# Fitting a nanobody to acetolactate synthase

The starting design is a nanobody that lies across a helix and neighbouring strands of acetolactate synthase from Oxalobacteraceae. The target sequence may represent just one domain.

Target: MLITVDTDRVIELRRLVARACGNRLSFLRMQPIEHASRMQVWLRVREPGVQRVIDAVTRALPAAQLGRVVPA

Starting nanobody: DVQLVESGGGLVQPGGSLRLSCAASGRTSSIFFMGWFRQAPGKEREFIGAIIWSTGSTYYALSEYGRFTISRDNSKNTLYLQMNSLRPEDTAVYYCAALAPSSSSGNTFDDYWGQGTLVTVSS

Co-folded model of the target and the binder:
Amino acid sequence: MLITVDTDRVIELRRLVARACGNRLSFLRMQPIEHASRMQVWLRVREPGVQRVIDAVTRALPAAQLGRVVPA
Amino acid sequence: DVQLVESGGGLVQPGGSLRLSCAASGRTSSIFFMGWFRQAPGKEREFIGAIIWSTGSTYYALSEYGRFTISRDNSKNTLYLQMNSLRPEDTAVYYCAALAPSSSSGNTFDDYWGQGTLVTVSS
Repeated sequence: MLITVDTDRVIELRRLVARACGNRLSFLRMQPIEHASRMQVWLRVREPGVQRVIDAVTRALPAAQLGRVVPA
Repeated sequence: DVQLVESGGGLVQPGGSLRLSCAASGRTSSIFFMGWFRQAPGKEREFIGAIIWSTGSTYYALSEYGRFTISRDNSKNTLYLQMNSLRPEDTAVYYCAALAPSSSSGNTFDDYWGQGTLVTVSS
């Protein structure tokens, strides 16, 4: 699961993901893009954690872009 | 674990300058990101800017563009915030924050915060 977010929101995104997933989050990686103005965040989440992340992010971070989500 | 200690806050006159420091200790080699936030009384915490430790790239919030400069000393694990042309509206508690891989798993991240340093801009 890929989420692209502005760099000023990356800590908030991390906290939202941690709260939504708990122990279902097995992997989180970050990669700065566009001269560090944006962050690509790569997640591996067990179901039903994917939908919980989508719900939390769309509510709290509406400017974030949800990339390609591959259902388990 | 990562420990962050801010310093350099105080009382300064409008138009003055101030340099804040944030010293990191502990698992400092694992830090991915360090940045500055501030919180004025009765307001939400505001992002100022950050350095991506892996690349050295800096990023600034648009509202503080031009007056504030973020830098680091690679040898000291210290982040700096240089503030120029200070205004009374800059009065706030300034926080240093860091992201680093979790010490328990290494596959996730934790955020770490200093206690804050107060900056008061007043004549």

Numbering runs sequentially along each chain, without an antibody scheme. The binder's CDR3 loop spans helix and strand: D111 forms salt bridges with target R14 and R15, while N107 pairs backbones with target L28. CDR1 and CDR2 cover the patch around target P32, and framework aromatics rest against target I11.

All structures and binding effects described here are computed, not measured. Each trial modifies the best design so far, and only gains are carried forward.

## CDR3 along the target strand

Problem 1. Binder L99 packs against target I11 and M30, and F109 contacts target R14, L28 and M30. T58 grazes target H35, and D110 grazes target R14. What do T58Q, L99D, F109Q and D110Q do together?

Solution. They give a predicted loss, with no reliable binding pose. Putting polar groups against a nonpolar surface may be responsible, but no substitution is isolated.

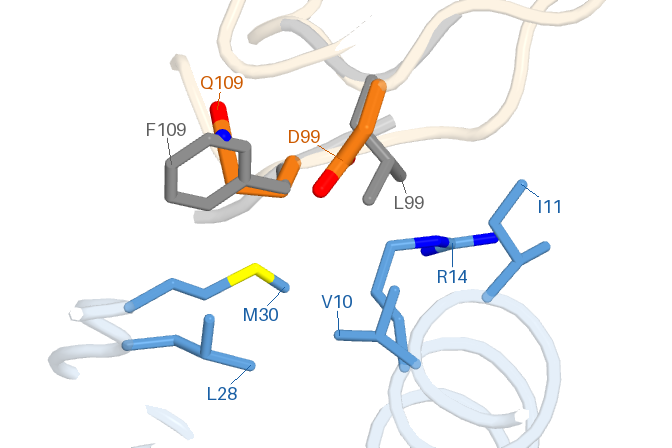
L99D and F109Q overlaid on the earlier pose near target I11, L28 and M30, with old side chains gray, new ones orange and target residues blue. Only one of the repeated predictions is pictured each time, with dashes for its possible hydrogen bonds; the discussion ignores those that don't recur across predictions.

Problem 2. Binder T108 leans on target L25. How does T108W fare?

Solution. A loss is predicted, and the binder's placement becomes uncertain. Tryptophan may be too bulky beside the strand.

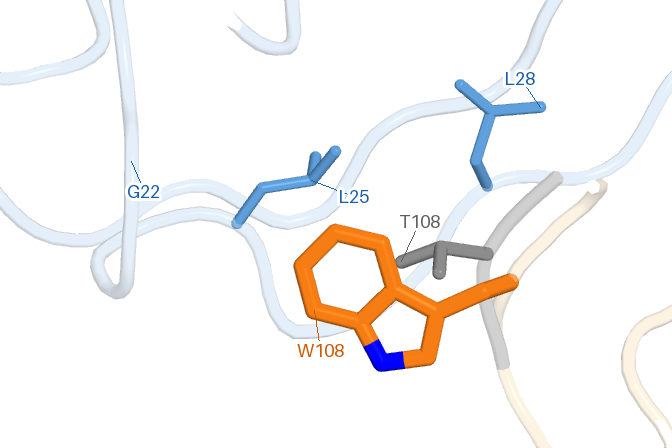
T108W beside target G22, L25 and L28.

Problem 3. Binder P101 has no consistent partner, and D110 only brushes target R14. What follows from P101F with D110E?

Solution. The pair brings a predicted gain and is kept. F101 packs against target R29, E110 still only brushes target R14, and T108 loosens from target L25. A ring lying against the long arginine side chain is the likelier explanation, though neither substitution is tested alone.

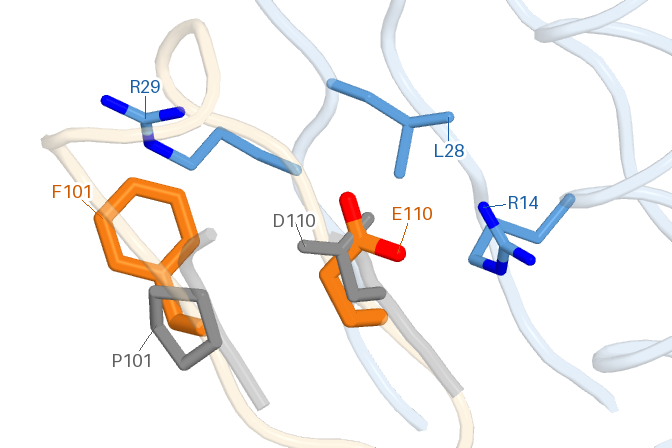
P101F and D110E with target R14, L28 and R29.

## CDR1, CDR2 and their CDR3 neighbours

Problem 4. In CDR1, F32 nestles among target M30, P32 and M39. What happens with F32L?

Solution. The predicted loss is large, and no dependable pose emerges. Leucine is also hydrophobic, so these methionines and proline probably favor the ring's broad, flat face.

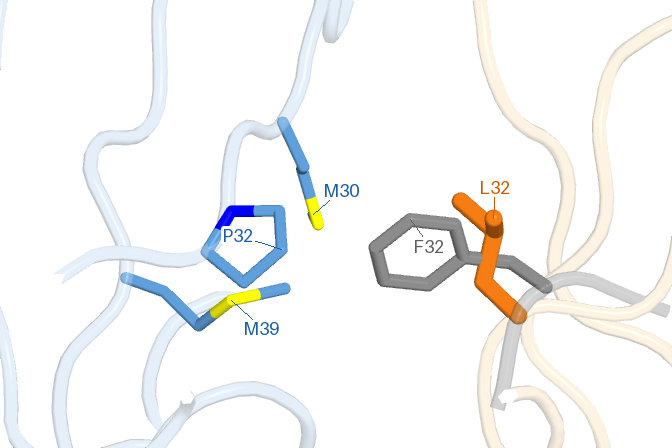
F32L among target M30, P32 and M39.

Problem 5. Binder F33 contacts target T7, V10 and M39, while CDR2's Y59 contacts target T7, A36 and S37. What comes of F33T with Y59K?

Solution. A large predicted loss results, leaving the pose unresolved. Removing both rings plausibly strips away packing surface, though their shares cannot be separated.

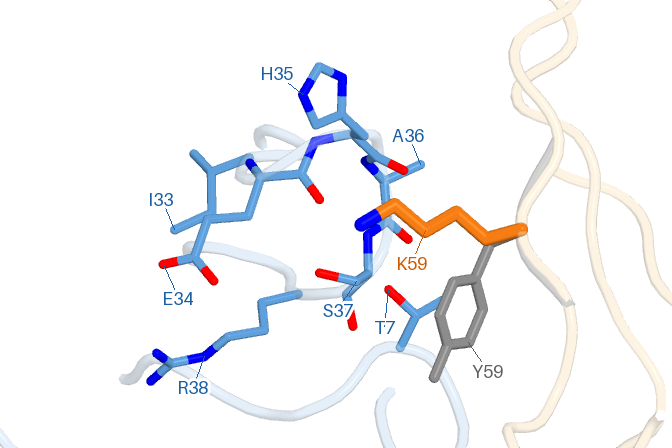
Y59K overlaid on the earlier pose near target T7, A36 and S37.

Problem 6. Binder I52 touches target P32, N107 engages target F27 through R29, and T108 skims target L25 and L28. D111 meets target I11, R14 and R15. How do I52M, N107V, T108L and D111W fare?

Solution. Together they cause a large predicted loss, and the binder cannot be placed reliably. Removing D111's salt bridges is one plausible cause among several.

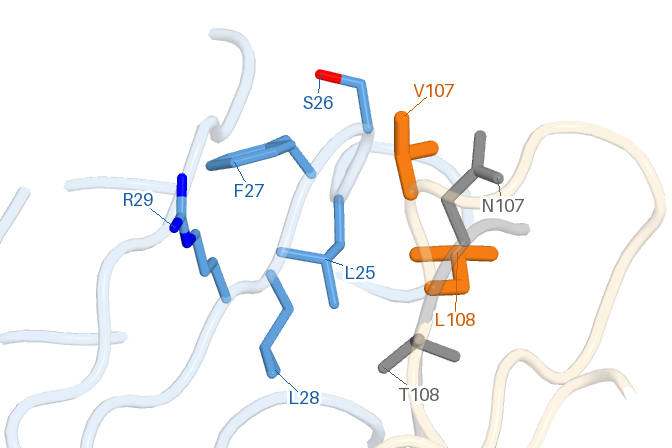
N107V and T108L along target L25 through R29.

## Across the strand and helix

Problem 7. Binder T108 makes only glancing contact with target L25 and L28. What does T108I do?

Solution. It yields a predicted gain and is carried forward. I108 packs along target L25, S26 and F27. Nearby, F109 trades packing on target L28 for a backbone hydrogen bond to it, while backbone bonds to target R14 and R29 disappear. Isoleucine keeps threonine's branched shape and probably adds nonpolar contact without tryptophan's bulk.

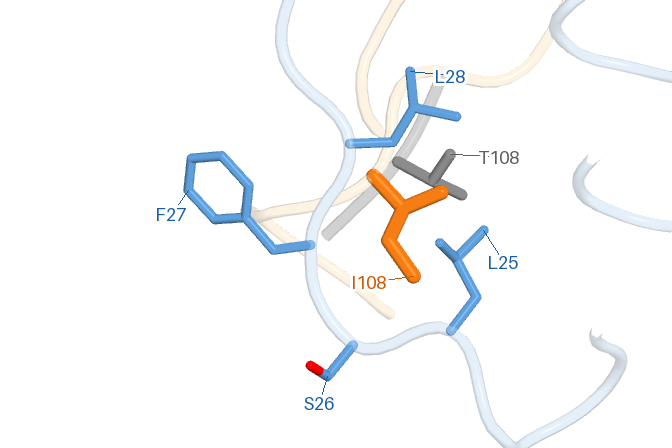
T108I beside target L25, S26, F27 and L28.

Problem 8. Binder F33 touches target T7 and M39, and T58 grazes target H35. F109 lies along target L28 through M30, and D111 pairs with target R14 and R15. What do F33R, T58N, F109L and D111G produce?

Solution. The outcome is a large predicted loss without a trustworthy pose. Losing the salt bridges and putting charge into a nonpolar contact could both contribute.

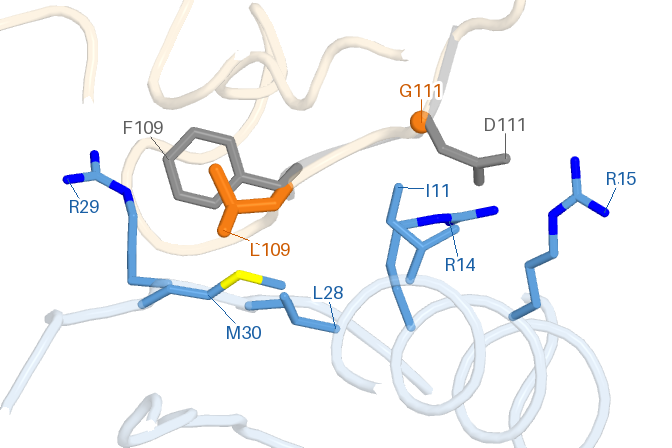
F109L and D111G overlaid on the earlier pose near target R14, R15 and M30.

Problem 9. Binder F101 rests on target R29. What is the effect of F101Y?

Solution. The added hydroxyl brings a predicted loss. Y101 keeps the packing and hydrogen-bonds to target R29, but F109 exchanges its backbone bond to target L28 for packing, and framework F47 leaves target T7. The new bond may come at the expense of the surrounding fit.

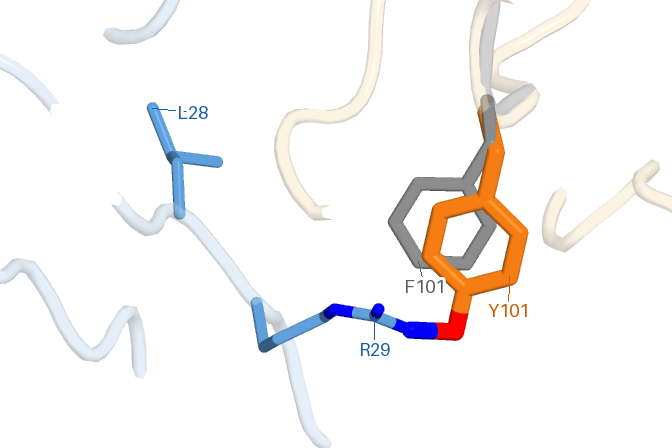
F101Y near target L28 and R29.

Problem 10. Binder N107 touches target F27 and pairs backbones with target L28. How does N107D compare?

Solution. Predicted binding is essentially unchanged, so N107 stays. D107 preserves both contacts and adds a salt bridge to target R29, while binder F33 slips off target T7. The cost of shedding water may offset the charge attraction.

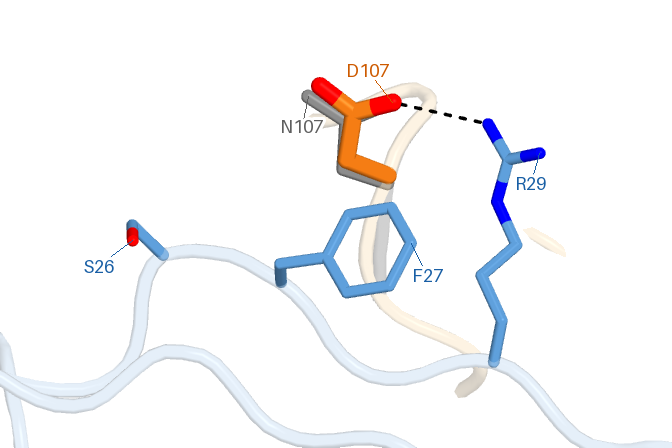
N107D with target S26, F27 and R29.

Problem 11. Binder F109 bonds to the backbone of target L28 and packs against target R29 and M30. What does F109L do alone?

Solution. A gain is predicted, and L109 is retained. It makes the same contacts, while framework R45 no longer sits close to the like-charged target R15. Leucine may fit more easily, though the contacts do not settle why. Trial 8 included this substitution, showing how a group can conceal a useful member.

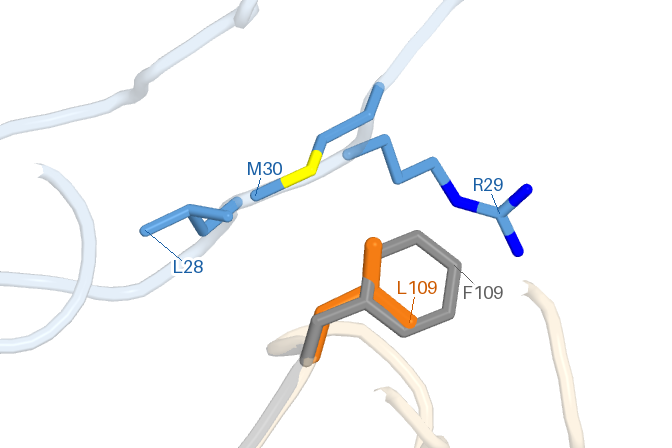
F109L against target L28, R29 and M30.

Problem 12. With L109 in place, binder N107 still meets target F27 and L28. What does N107D do here?

Solution. Again the prediction stays level, and asparagine remains. The salt bridge to target R29 reappears but seems to add no net benefit.

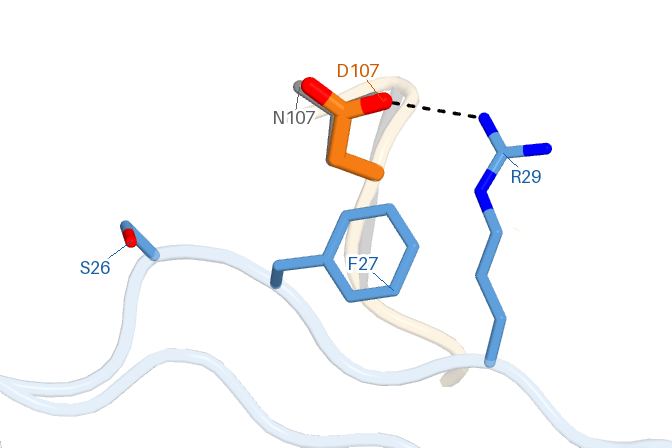
N107D near target S26, F27 and R29.

Problem 13. Binder G106 and E110 scarcely reach target R29 and R14, respectively. What follows from G106T with E110D?

Solution. There is no clear predicted change, and neither is kept. T106 forms a backbone hydrogen bond to target R29, and D110 packs and forms a salt bridge with target R14. Water may serve these arginines about equally well.

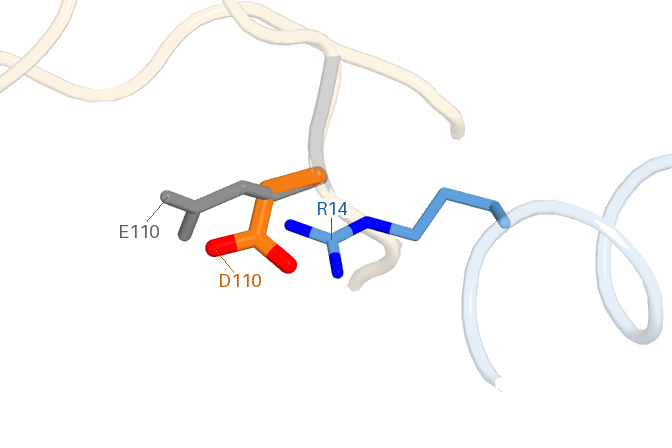
E110D beside target R14.

## Around target P32 and A36

Problem 14. Binder F32 covers target M30, P32 and M39, while CDR2's S57 has no lasting contact. How does F32Q with S57I fare?

Solution. This pair gives a predicted loss. Q32 merely grazes target M30, although I57 reaches target A36 and F33 gains target I11 and M30. Binder R45 also returns near target R15. Given trial 4, the missing ring is the likely cause.

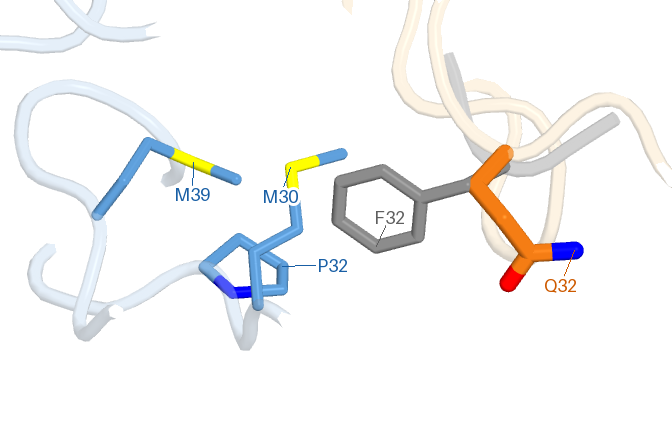
F32Q with target M30, P32 and M39.

Problem 15. Binder T55 and S57 lack steady partners, Y59 contacts target T7, A36 and S37, and E110 brushes target R14. What do T55V, S57G, Y59H and E110S do?

Solution. The result is a predicted gain, and all four are adopted. H59 packs against target P32 and A36, S110 hydrogen-bonds to target R14, and V55 and G57 make no steady contact. Binder I52 takes over from F33 on target M39. A smaller ring may help CDR2 settle, but the credit belongs to the group.

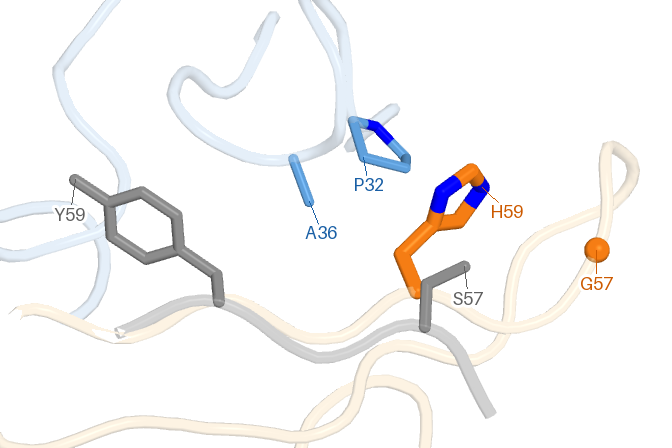
Y59H and S57G near target P32 and A36, with the old binder overlaid on the new pose.

Problem 16. In CDR2, S54 touches target P32. What comes of S54F?

Solution. Predicted binding holds about steady, so S54 stays. F54 reaches target Q31 as well as P32, and the contacts do not explain why this adds nothing.

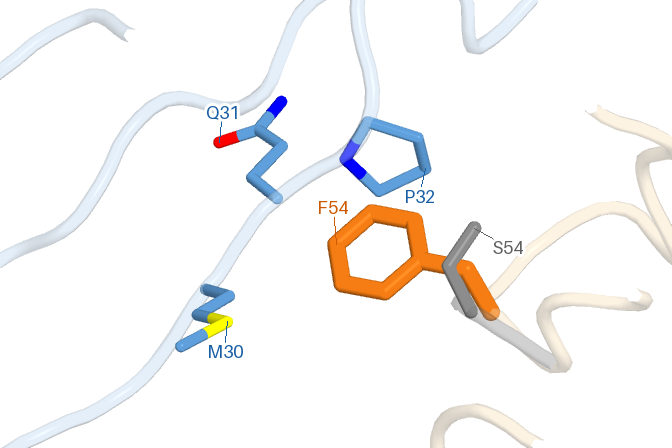
S54F beside target M30, Q31 and P32.

## The whole interface

The best design comes from trial 15 and carries T55V, S57G, Y59H, P101F, T108I, F109L and D110S relative to the start. Its overall predicted gain is large, and its interface is modelled with confidence.

Final nanobody: DVQLVESGGGLVQPGGSLRLSCAASGRTSSIFFMGWFRQAPGKEREFIGAIIWSVGGTHYALSEYGRFTISRDNSKNTLYLQMNSLRPEDTAVYYCAALAFSSSSGNILSDYWGQGTLVTVSS

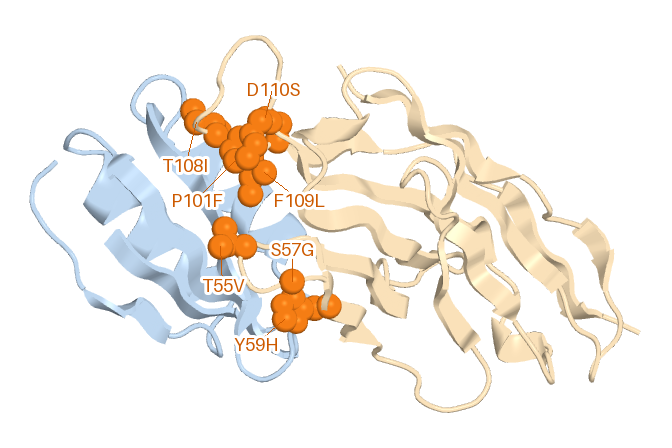
The final complex, with the target pale blue, the binder pale orange and side chains that differ from the start as orange spheres.

Along the target strand, the predictions favor backbone pairing with target L28 through binder positions 107 and 109, supported by well-sized nonpolar side chains: phenylalanine at 101, isoleucine at 108 and leucine at 109. They also favor binder F32 against target M30, P32 and M39.

On evidence from grouped substitutions only, they favor hydrophobic binder F33 and L99 near target I11, acidic D111 facing target R14 and R15, and compact H59 and S110.

The predictions argue against removing the ring at binder position 32, placing tryptophan at 108 or adding a hydroxyl at 101. Extra salt bridges from 107 or 110 bring no evident predicted gain, suggesting that close nonpolar fit matters more here than additional charge pairs.